# Nanobody mutations at a helical site on a bacterial sensory transduction regulator

A phenylalanine on a target helix stood out at this site, with side chains from all three nanobody binding loops (CDR1, CDR2 and CDR3) gathered around it. The target was a bacterial sensory transduction regulator from Lactobacillales, possibly a single domain of it. All structures and outcomes here were computed, and none was verified by measurement.

Target sequence: MAKGVATMYVSESFETVLKNRELKLDKKDLGNDGIAFLGLYSEEDDEFPFSVVFDDSQDRTDYQITYEGIGNGKDLGLDLFDVLFTINRLNQELVAYYTLLMDPDGELFIRYVGRVTPFETFTLYELLVMGSKIASEVRRTLLELKDENDI

Starting nanobody, numbered sequentially along the chain: QVKLEESGGGSVQAGGSLRLSCAASGHIFSDAPMGWFRQVPGKEREGVARIIRDDGFTWYADSVRDRFTISQDNAKNTVYLQMNSLKLEDTAIYYCTLFQLARDVRKGGRRVWGQGTQVTVSS

Predicted starting complex, target first:
């Protein structure tokens, strides 16, 4: 009797989901079981990067989704206190499963860190799609805030 | 509309104390950050102290920490800045400020400034 537990790598299962949804991303081998899928999301006339990165395996696999191009906290016409207050409010009210973060240069991004098996990669795809909508919504919100305070 | 009115400025010798008040009028959320900035002519405004009235969270610039205390009177929508051990470099125009995000954060928010009150510290 075959005792197969032969399953696809999580990244391969995810790639099958992407194919079925007609979403083409650039796949990169990062070495040491690191696999990245790179793409762009759109807001009006501009495009911004996102990535899905796996510590790949045939079983429970850690992954990270990152959406960039959200904005820069130093460009809002606000001091750091009000920027951090705003980030906290956005995290409470707008970003759902993701976390809005700011790097030392003030660049804003959203990130989700999770774990899936090869049988659950459709839920990862759902989070990816949700992330693009959240990123766009946060970006629009920050632009409105900038317009109100940049005088 | 939200308006801020500062009072309590004036002249004092180094080592002295002053207390600034900022009375806010209009519709103000209890979680809206309030506080004080100061400006020396020819320089950018710099933050001095902030408070979130709802939970009492406070922040101070390093240059004033342990000398200045921000506090509140919730019943009067008023914030105070107690300035002790004043130094010559504390001389500035002090501005009250409030930042209020809309109830729906998608609708933005606005920083409001008072007219400013002069603090002069002499030797």
């Amino acid at each position: 009797m075959a005792k197969g537990v032969a399953t696809m790598y999580v990244s391969e299962s995810f790639e099958t989901v992407l194919k079925n949804r007609e979403l083409k991303l650039d796949k990169k081998d990062l070495g040491n079981d690191g696999i990245a899928f790179l793409g762009l999301y759109s807001e009006e006339d501009d495009e911004f990067p996102f990535s899905v990165v796996f510590d790949d395996s045939q079983d429970r696999t850690d992954y990270q989704i990152t959406y960039e191009g959200i904005g820069n906290g130093k460009d809002l016409g606000l001091d750091l206190f009000d920027v951090l207050f705003t980030i906290n409010r956005l995290n409470q009210e707008l970003v759902a499963y993701y976390t809005l973060l700011m790097d030392p240069d003030g660049e804003l991004f959203i990130r989700y860190v999770g774990r899936v098996t090869p049988f659950e990669t459709f839920t990862l795809y759902e989070l990816l799609v949700m992330g693009s909508k959240i990123a766009s919504e946060v970006r629009r919100t920050l632009l409105e805030l900038k317009d109100e305070n940049d005088i | 509309q939200v308006k801020l009115e500062e009072s309590g400025g004036g002249s004092v010798q180094a080592g002295g104390s002053l207390r600034l008040s900022c009375a806010a009028s209009g519709h103000i959320f209890s979680d809206a950050p309030m506080g004080w900035f100061r400006q020396v002519p020819g320089k950018e405004r710099e933050g001095v102290a902030r408070i979130i009235r709802d939970d009492g969270f406070t922040w101070y610039a390093d240059s004033v920490r342990d000398r200045f205390t921000i506090s509140q009177d919730n019943a009067k929508n008023t914030v105070y800045l107690q300035m002790n051990s004043l130094k010559l470099e504390d001389t500035a125009i002090y501005y009250c400020t409030l930042f209020q995000l809309a109830r729906d954060v998608r609708k933005g928010g606005r920083r409001v400034w008072g007219q400013g009150t002069q603090v002069t510290v002499s030797s």

That residue, target Phe85, formed a hydrophobic patch with Phe81, beside the acidic pair Asp79 and Asp82. The binder's CDR3 also reached target Arg89 to Leu94 and a helical stretch from Glu137 to Asn149.

## The aromatic patch and the adjoining helices

Mutating binder Pro33 to Val and Val105 to Ile left the predicted hold on the target tighter than at the start. In CDR1, Val33 lay against target Phe81 and Phe85, as proline had. In CDR3, Ile105 kept target Leu90 and exchanged Glu93 for Arg89. The larger side chain may have fitted the helix better, but neither mutation was tested alone. This variant became the current lead.

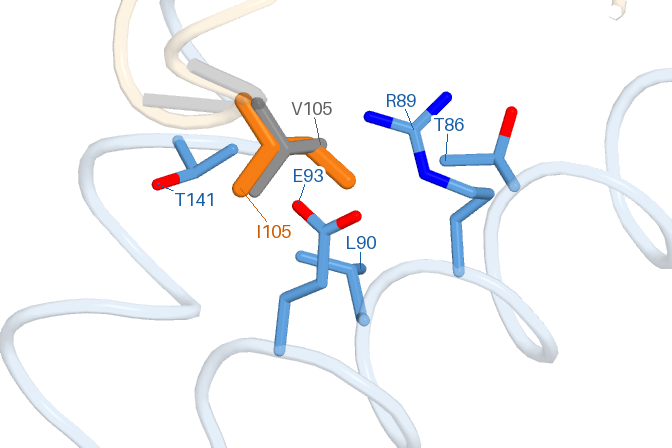
Binder Val105 to Ile near target Arg89, Leu90 and Glu93, with the old side chain gray, the new one orange and target residues blue. Here and below, any dashes link polar atoms that lie close in one sampled model; the discussion ignores those that don't recur across predictions.

Within CDR3, changing Lys107 to Thr and Gly109 to Ile sharply decreased predicted affinity. Lys107 had only grazed target Glu144 and Glu148, whereas the Gly109 backbone had hydrogen-bonded to Glu148 and Asn149. No reliable binding pose emerged. A branched side chain may have disturbed that close approach, though the two effects could not be separated.

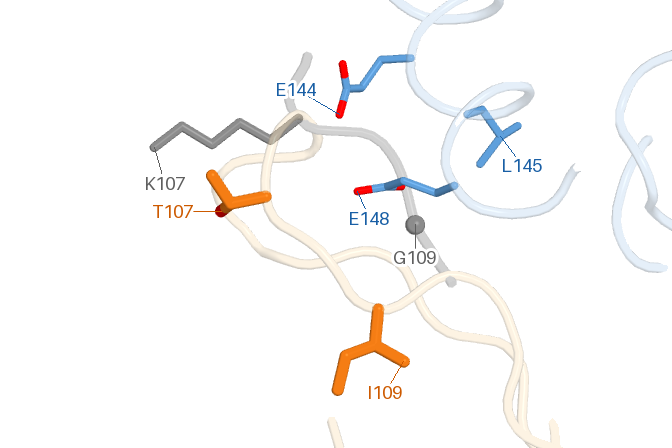
Binder Gly109 to Ile and Lys107 to Thr, laid onto the earlier pose beside target Glu144, Leu145 and Glu148.

With Phe99 to Leu and Gly108 to Leu in CDR3, the binder was predicted to hold the target far less firmly. Phe99 had rested against target Leu78, Asp82, Phe85 and Leu145, while Gly108 skimmed Glu144, Leu145 and Glu148. The variant could not be placed with confidence. Losing the broad ring and crowding the glycine position were both plausible causes.

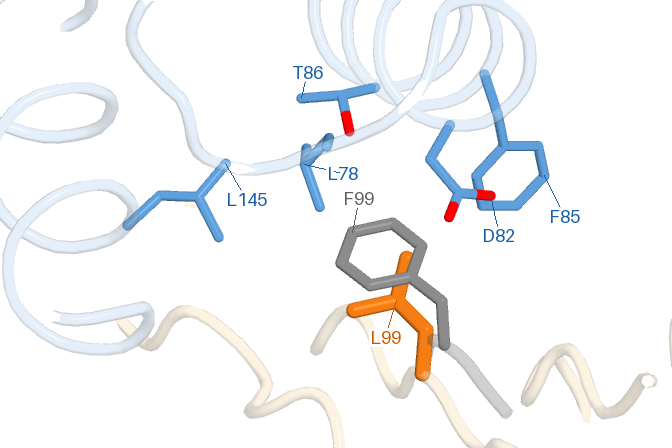
Binder Phe99 to Leu among target Leu78, Asp82, Phe85 and Leu145.

A quick pass on binder Val33 to Glu with Gly108 to Ser: the pair seemed to hurt predicted binding badly. The bound arrangement was uncertain. Glutamate would have put a charge against target Phe81 and Phe85, close to the like charge of Asp82, although the serine may also have contributed.

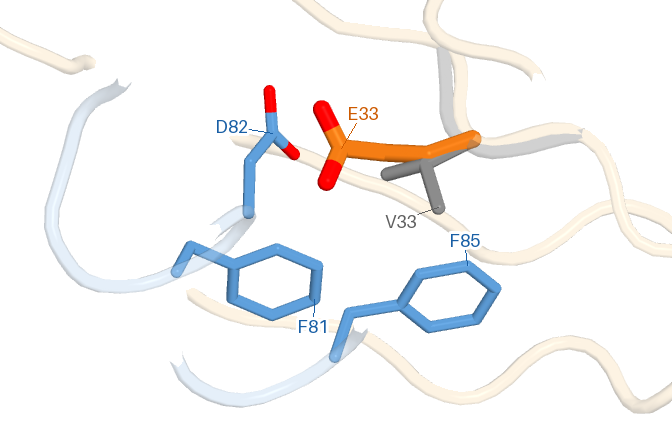
Binder Val33 to Glu, laid onto the earlier pose near target Phe81, Asp82 and Phe85.

## The acidic pair and the interface rim

Mutating Arg111 to Phe in CDR3 left the modelled hold looser than the current lead's. Arginine had touched target Leu78 and formed salt bridges with Asp79 and Asp82. Phenylalanine leaned on Asp82 and kept the backbone hydrogen bond to target Asn149, but lost Leu78 and both bridges. This suggested that the acidic pair favored a positive partner.

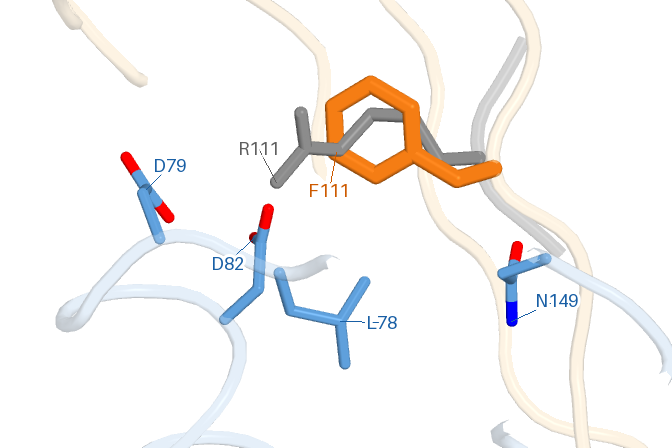
Binder Arg111 to Phe beside target Leu78, Asp79, Asp82 and Asn149.

Within the binder, Gly109 to Asn alone greatly decreased computed affinity. No dependable pose remained to show whether the backbone bonds to target Glu148 and Asn149 survived. Together with the isoleucine variant, this pointed to a need for glycine's small size or backbone freedom.

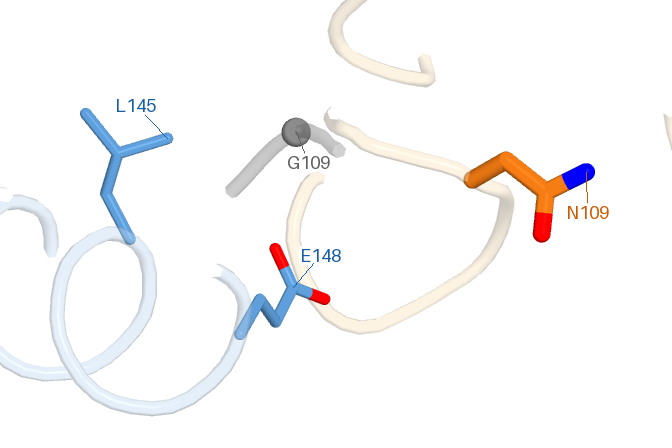
Binder Gly109 to Asn, laid onto the earlier pose near target Leu145 and Glu148.

With Ser30 to Gly in CDR1 and Arg110 to Lys in CDR3, the modelled binder held the target more firmly. Position 30 made no lasting contact in either form, and Lys110 brushed target Glu148 and Asn149 as arginine had. Elsewhere, binder Ile105 gained contact with target Glu93, and binder Ala102 lost a backbone hydrogen bond to target Arg89. These shifts did not clearly explain the gain. Both mutations entered the current lead.

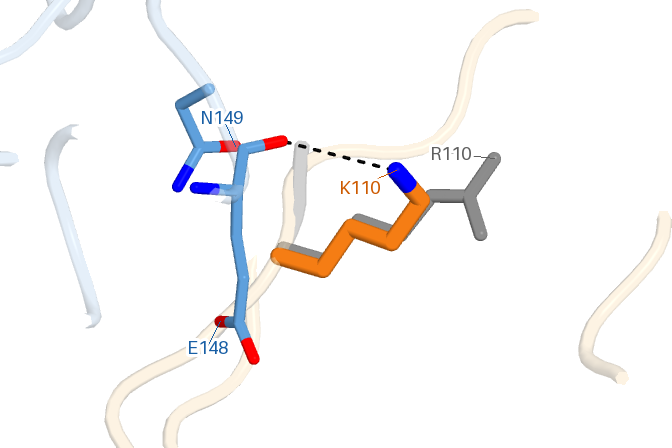
Binder Arg110 to Lys beside target Glu148 and Asn149.

On a quick pass, Ala102 to Ser in CDR3 seemed neutral for predicted binding. Neither residue engaged the target steadily, so the added hydroxyl apparently had no partner there. The current lead kept alanine.

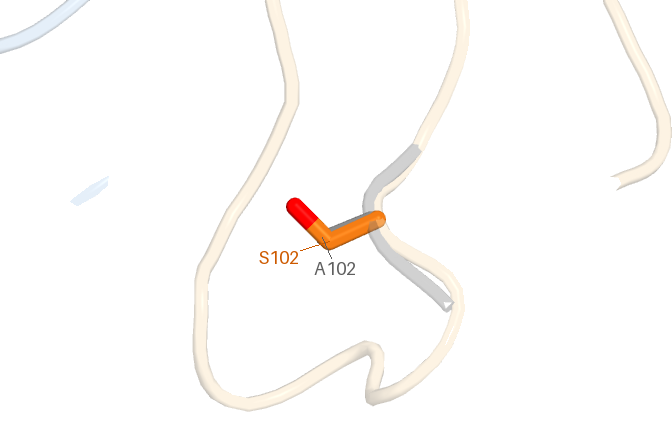
Binder Ala102 to Ser, with no target residue close enough to draw.

Mutating binder Arg111 to Lys tightened the predicted hold. Lysine preserved both salt bridges to target Asp79 and Asp82, the Leu78 contact and the backbone bond to Asn149, and added packing against Asp82. Its slimmer tip may have settled more closely while supplying the charge that phenylalanine lacked. Lys111 was carried forward.

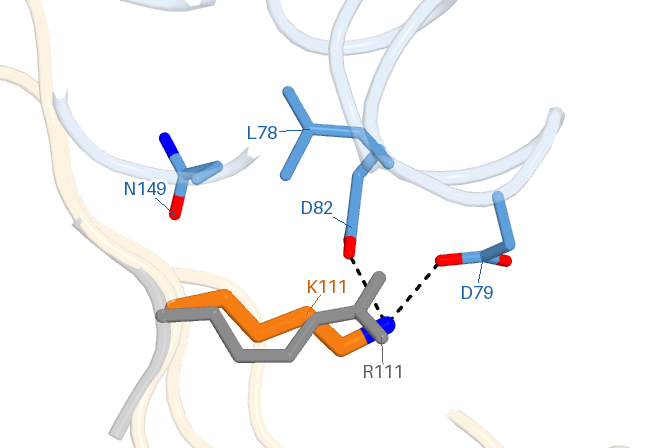
Binder Arg111 to Lys beside target Leu78, Asp79, Asp82 and Asn149.

## The surface between the helices and the surrounding loops

Within the binder, changing Phe99 to Pro and Lys110 to His steeply decreased expected affinity. No trustworthy complex resulted. Proline would have removed the ring spanning target Leu78, Phe85 and Leu145 and constrained the backbone. The share due to histidine, replacing a lysine at the rim, was unknown.

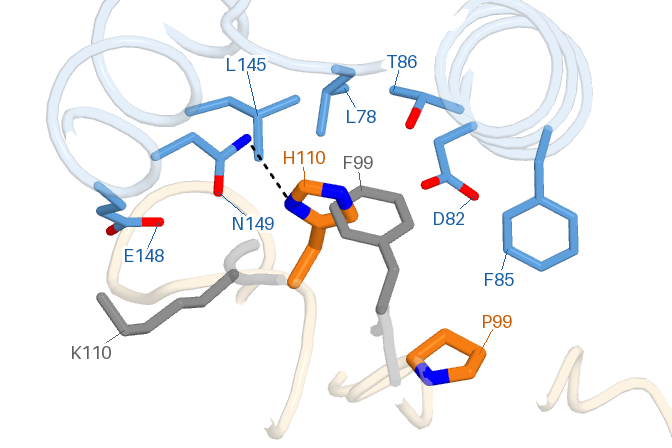
Binder Phe99 to Pro and Lys110 to His near target Leu78, Phe85, Leu145, Glu148 and Asn149.

With Phe99 to Glu and Lys107 to Thr, the binder was predicted to hold the target much less firmly. Its placement was unresolved. Glutamate would have brought a negative charge into largely hydrophobic surroundings next to target Asp82, while threonine removed a positive charge near Glu144 and Glu148. Either could have been costly.

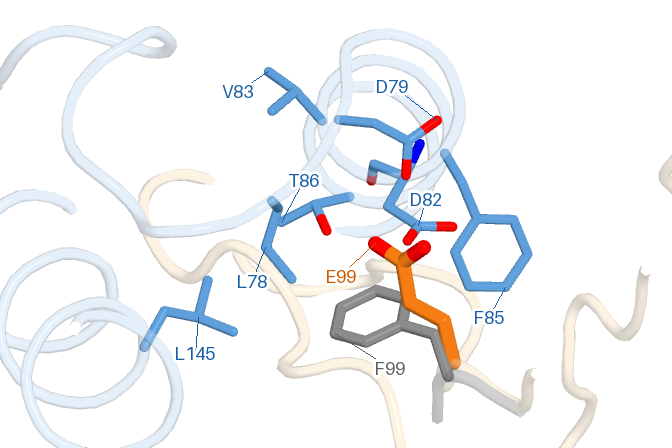
Binder Phe99 to Glu, laid onto the earlier pose among target Leu78, Asp82, Phe85 and Leu145.

A quick pass on binder Phe99 to Tyr with Lys111 to Arg: computed binding seemed to suffer greatly. Tyrosine kept target Leu78, Asp82 and Phe85 and hydrogen-bonded to Thr86, but lost Leu145. Arg111 gave up the packing on Asp82, and binder Leu101 gained contact with target Phe85. Arginine had already fared worse than lysine, but the size of this drop suggested that tyrosine added a cost despite its new bond.

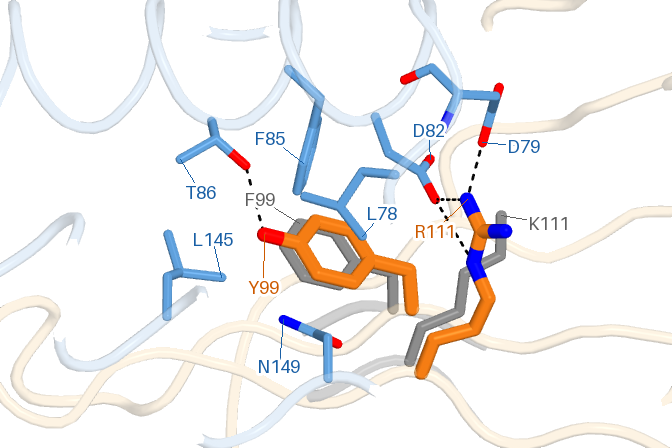
Binder Phe99 to Tyr and Lys111 to Arg near target Asp79, Asp82, Phe85, Thr86 and Leu145.

Mutating Phe29 to Pro and Gly30 to Ser in CDR1 left the predicted hold far looser. Neither position made steady target contact before or after. Binder Asp31 traded target Phe85 for a salt bridge with Arg89, binder Leu101 picked up Phe85, and binder Ile105 lost target Glu93. Proline may have reshaped the loop, but its effect was not isolated.

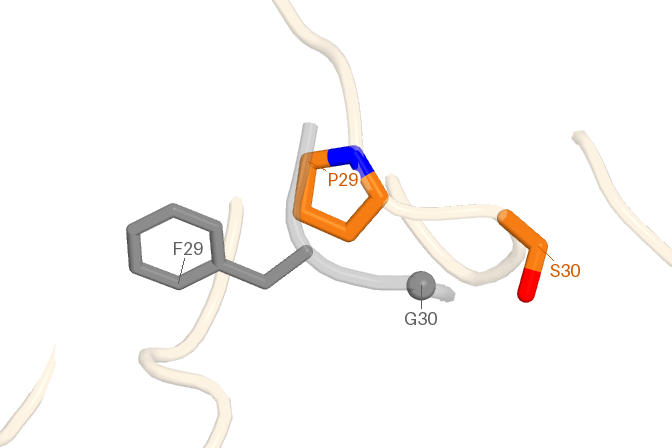
Binder Phe29 to Pro and Gly30 to Ser, with no target residue near enough to draw.

Within CDR3, changing Phe99 to Asn and Lys111 to Tyr greatly decreased predicted affinity. The variant found no convincing pose. It lacked both the ring that had met target Phe85 and Leu145 and one of the charges facing Asp79 and Asp82, so two anchors had probably weakened together.

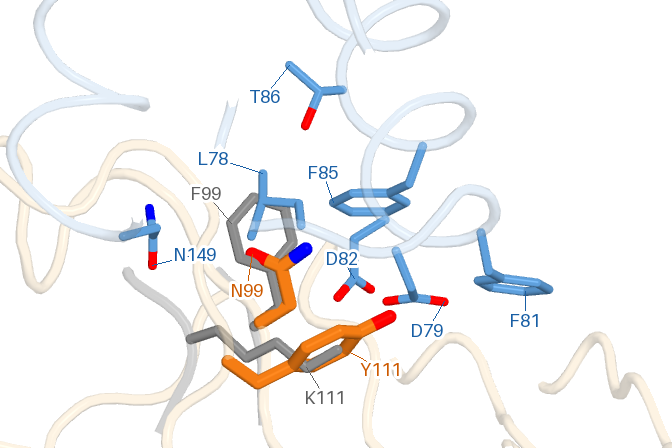
Binder Lys111 to Tyr and Phe99 to Asn, laid onto the earlier pose near target Leu78, Asp79, Asp82 and Phe85.

## The flanks of the site

With Trp59 to Tyr in CDR2 and Lys107 to His in CDR3, the modelled binder held the target about as firmly. Tyrosine lay against target Phe81 as tryptophan had, and histidine stayed in glancing contact with Glu144 and Glu148. A smaller aromatic ring appeared sufficient, at least in this pairing. Neither mutation was kept.

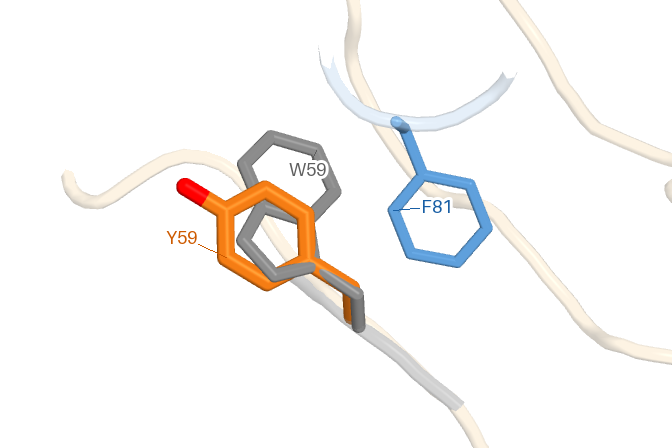
Binder Trp59 to Tyr beside target Phe81.

On a quick pass, Leu101 to Met with Gly108 to Ala in CDR3 seemed to hurt predicted binding severely. Methionine retained leucine's contacts with target Thr86 and Arg89. Ala108 pressed on target Glu144 and Glu148, which glycine had only skimmed, and binder Gly109 lost its backbone bond to Glu148. Even a methyl group may have displaced the loop, although methionine could not be ruled out.

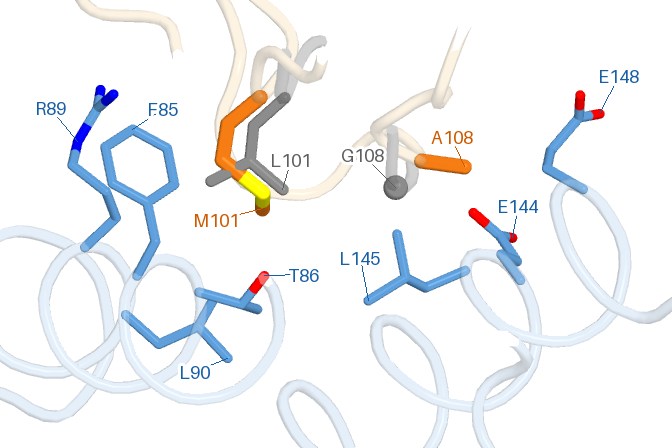
Binder Leu101 to Met and Gly108 to Ala near target Thr86, Arg89, Glu144 and Glu148.

Mutating binder Lys110 to Val left the computed hold much looser than the current lead's. Both residues only brushed target Glu148 and Asn149, so local contacts did not explain the loss. Elsewhere, binder Asp31 and Ala102 gained polar contacts with target Arg89, and binder Leu101 met target Phe85. Binder Ile105 and Lys111 lost their packing on target Glu93 and Asp82, respectively. Lost charge near an acidic helix, or a branched residue shifting CDR3, may have been responsible.

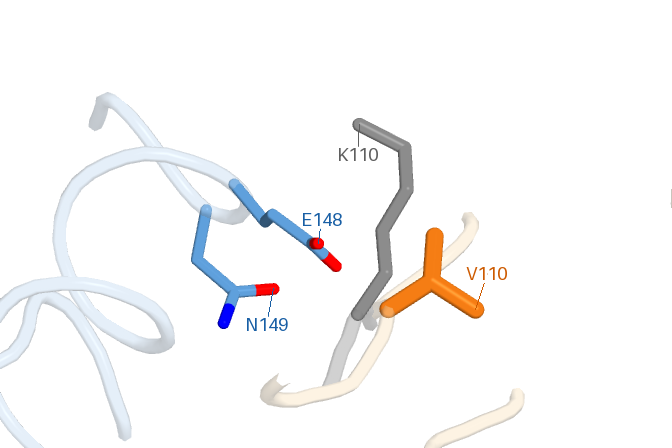
Binder Lys110 to Val beside target Glu148 and Asn149.

## The whole interface

The best design carried Ser30 to Gly, Pro33 to Val, Val105 to Ile, Arg110 to Lys and Arg111 to Lys. It was predicted to bind far better than the start, with a confidently modelled interface.

Final sequence: QVKLEESGGGSVQAGGSLRLSCAASGHIFGDAVMGWFRQVPGKEREGVARIIRDDGFTWYADSVRDRFTISQDNAKNTVYLQMNSLKLEDTAIYYCTLFQLARDIRKGGKKVWGQGTQVTVSS

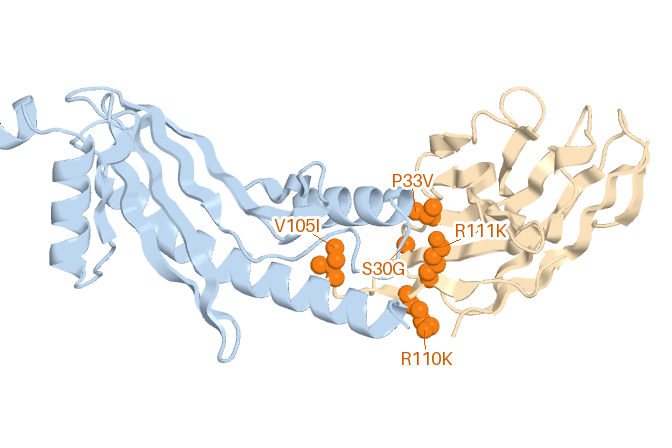
The final complex, with the target pale blue, the binder pale orange and side chains that differ from the start as orange spheres.

The predictions favored hydrophobic cover for target Phe81 and Phe85, supplied by binder Val33, Ile52, Phe57 and an aromatic residue at 59. At binder position 99 they favored phenylalanine, reaching from target Leu78 to Leu145. Every variant replacing it fared far worse, although each carried a second mutation. Binder Leu101 and Ile105 extended the packing along the helix.

The target's acidic residues were best met by positive side chains: binder Arg50 and Lys111 at Asp79 and Asp82, Arg106 at Glu137, and Lys110 near Glu148. Of these, Arg50 and Arg106 were never varied. The predictions argued against hydrophobic replacements at binder positions 110 and 111, and against a side chain at Gly109. Less certainly, because the mutations came in pairs, they also disfavored enlarging Gly108, placing an acid at 33 or putting proline at 29.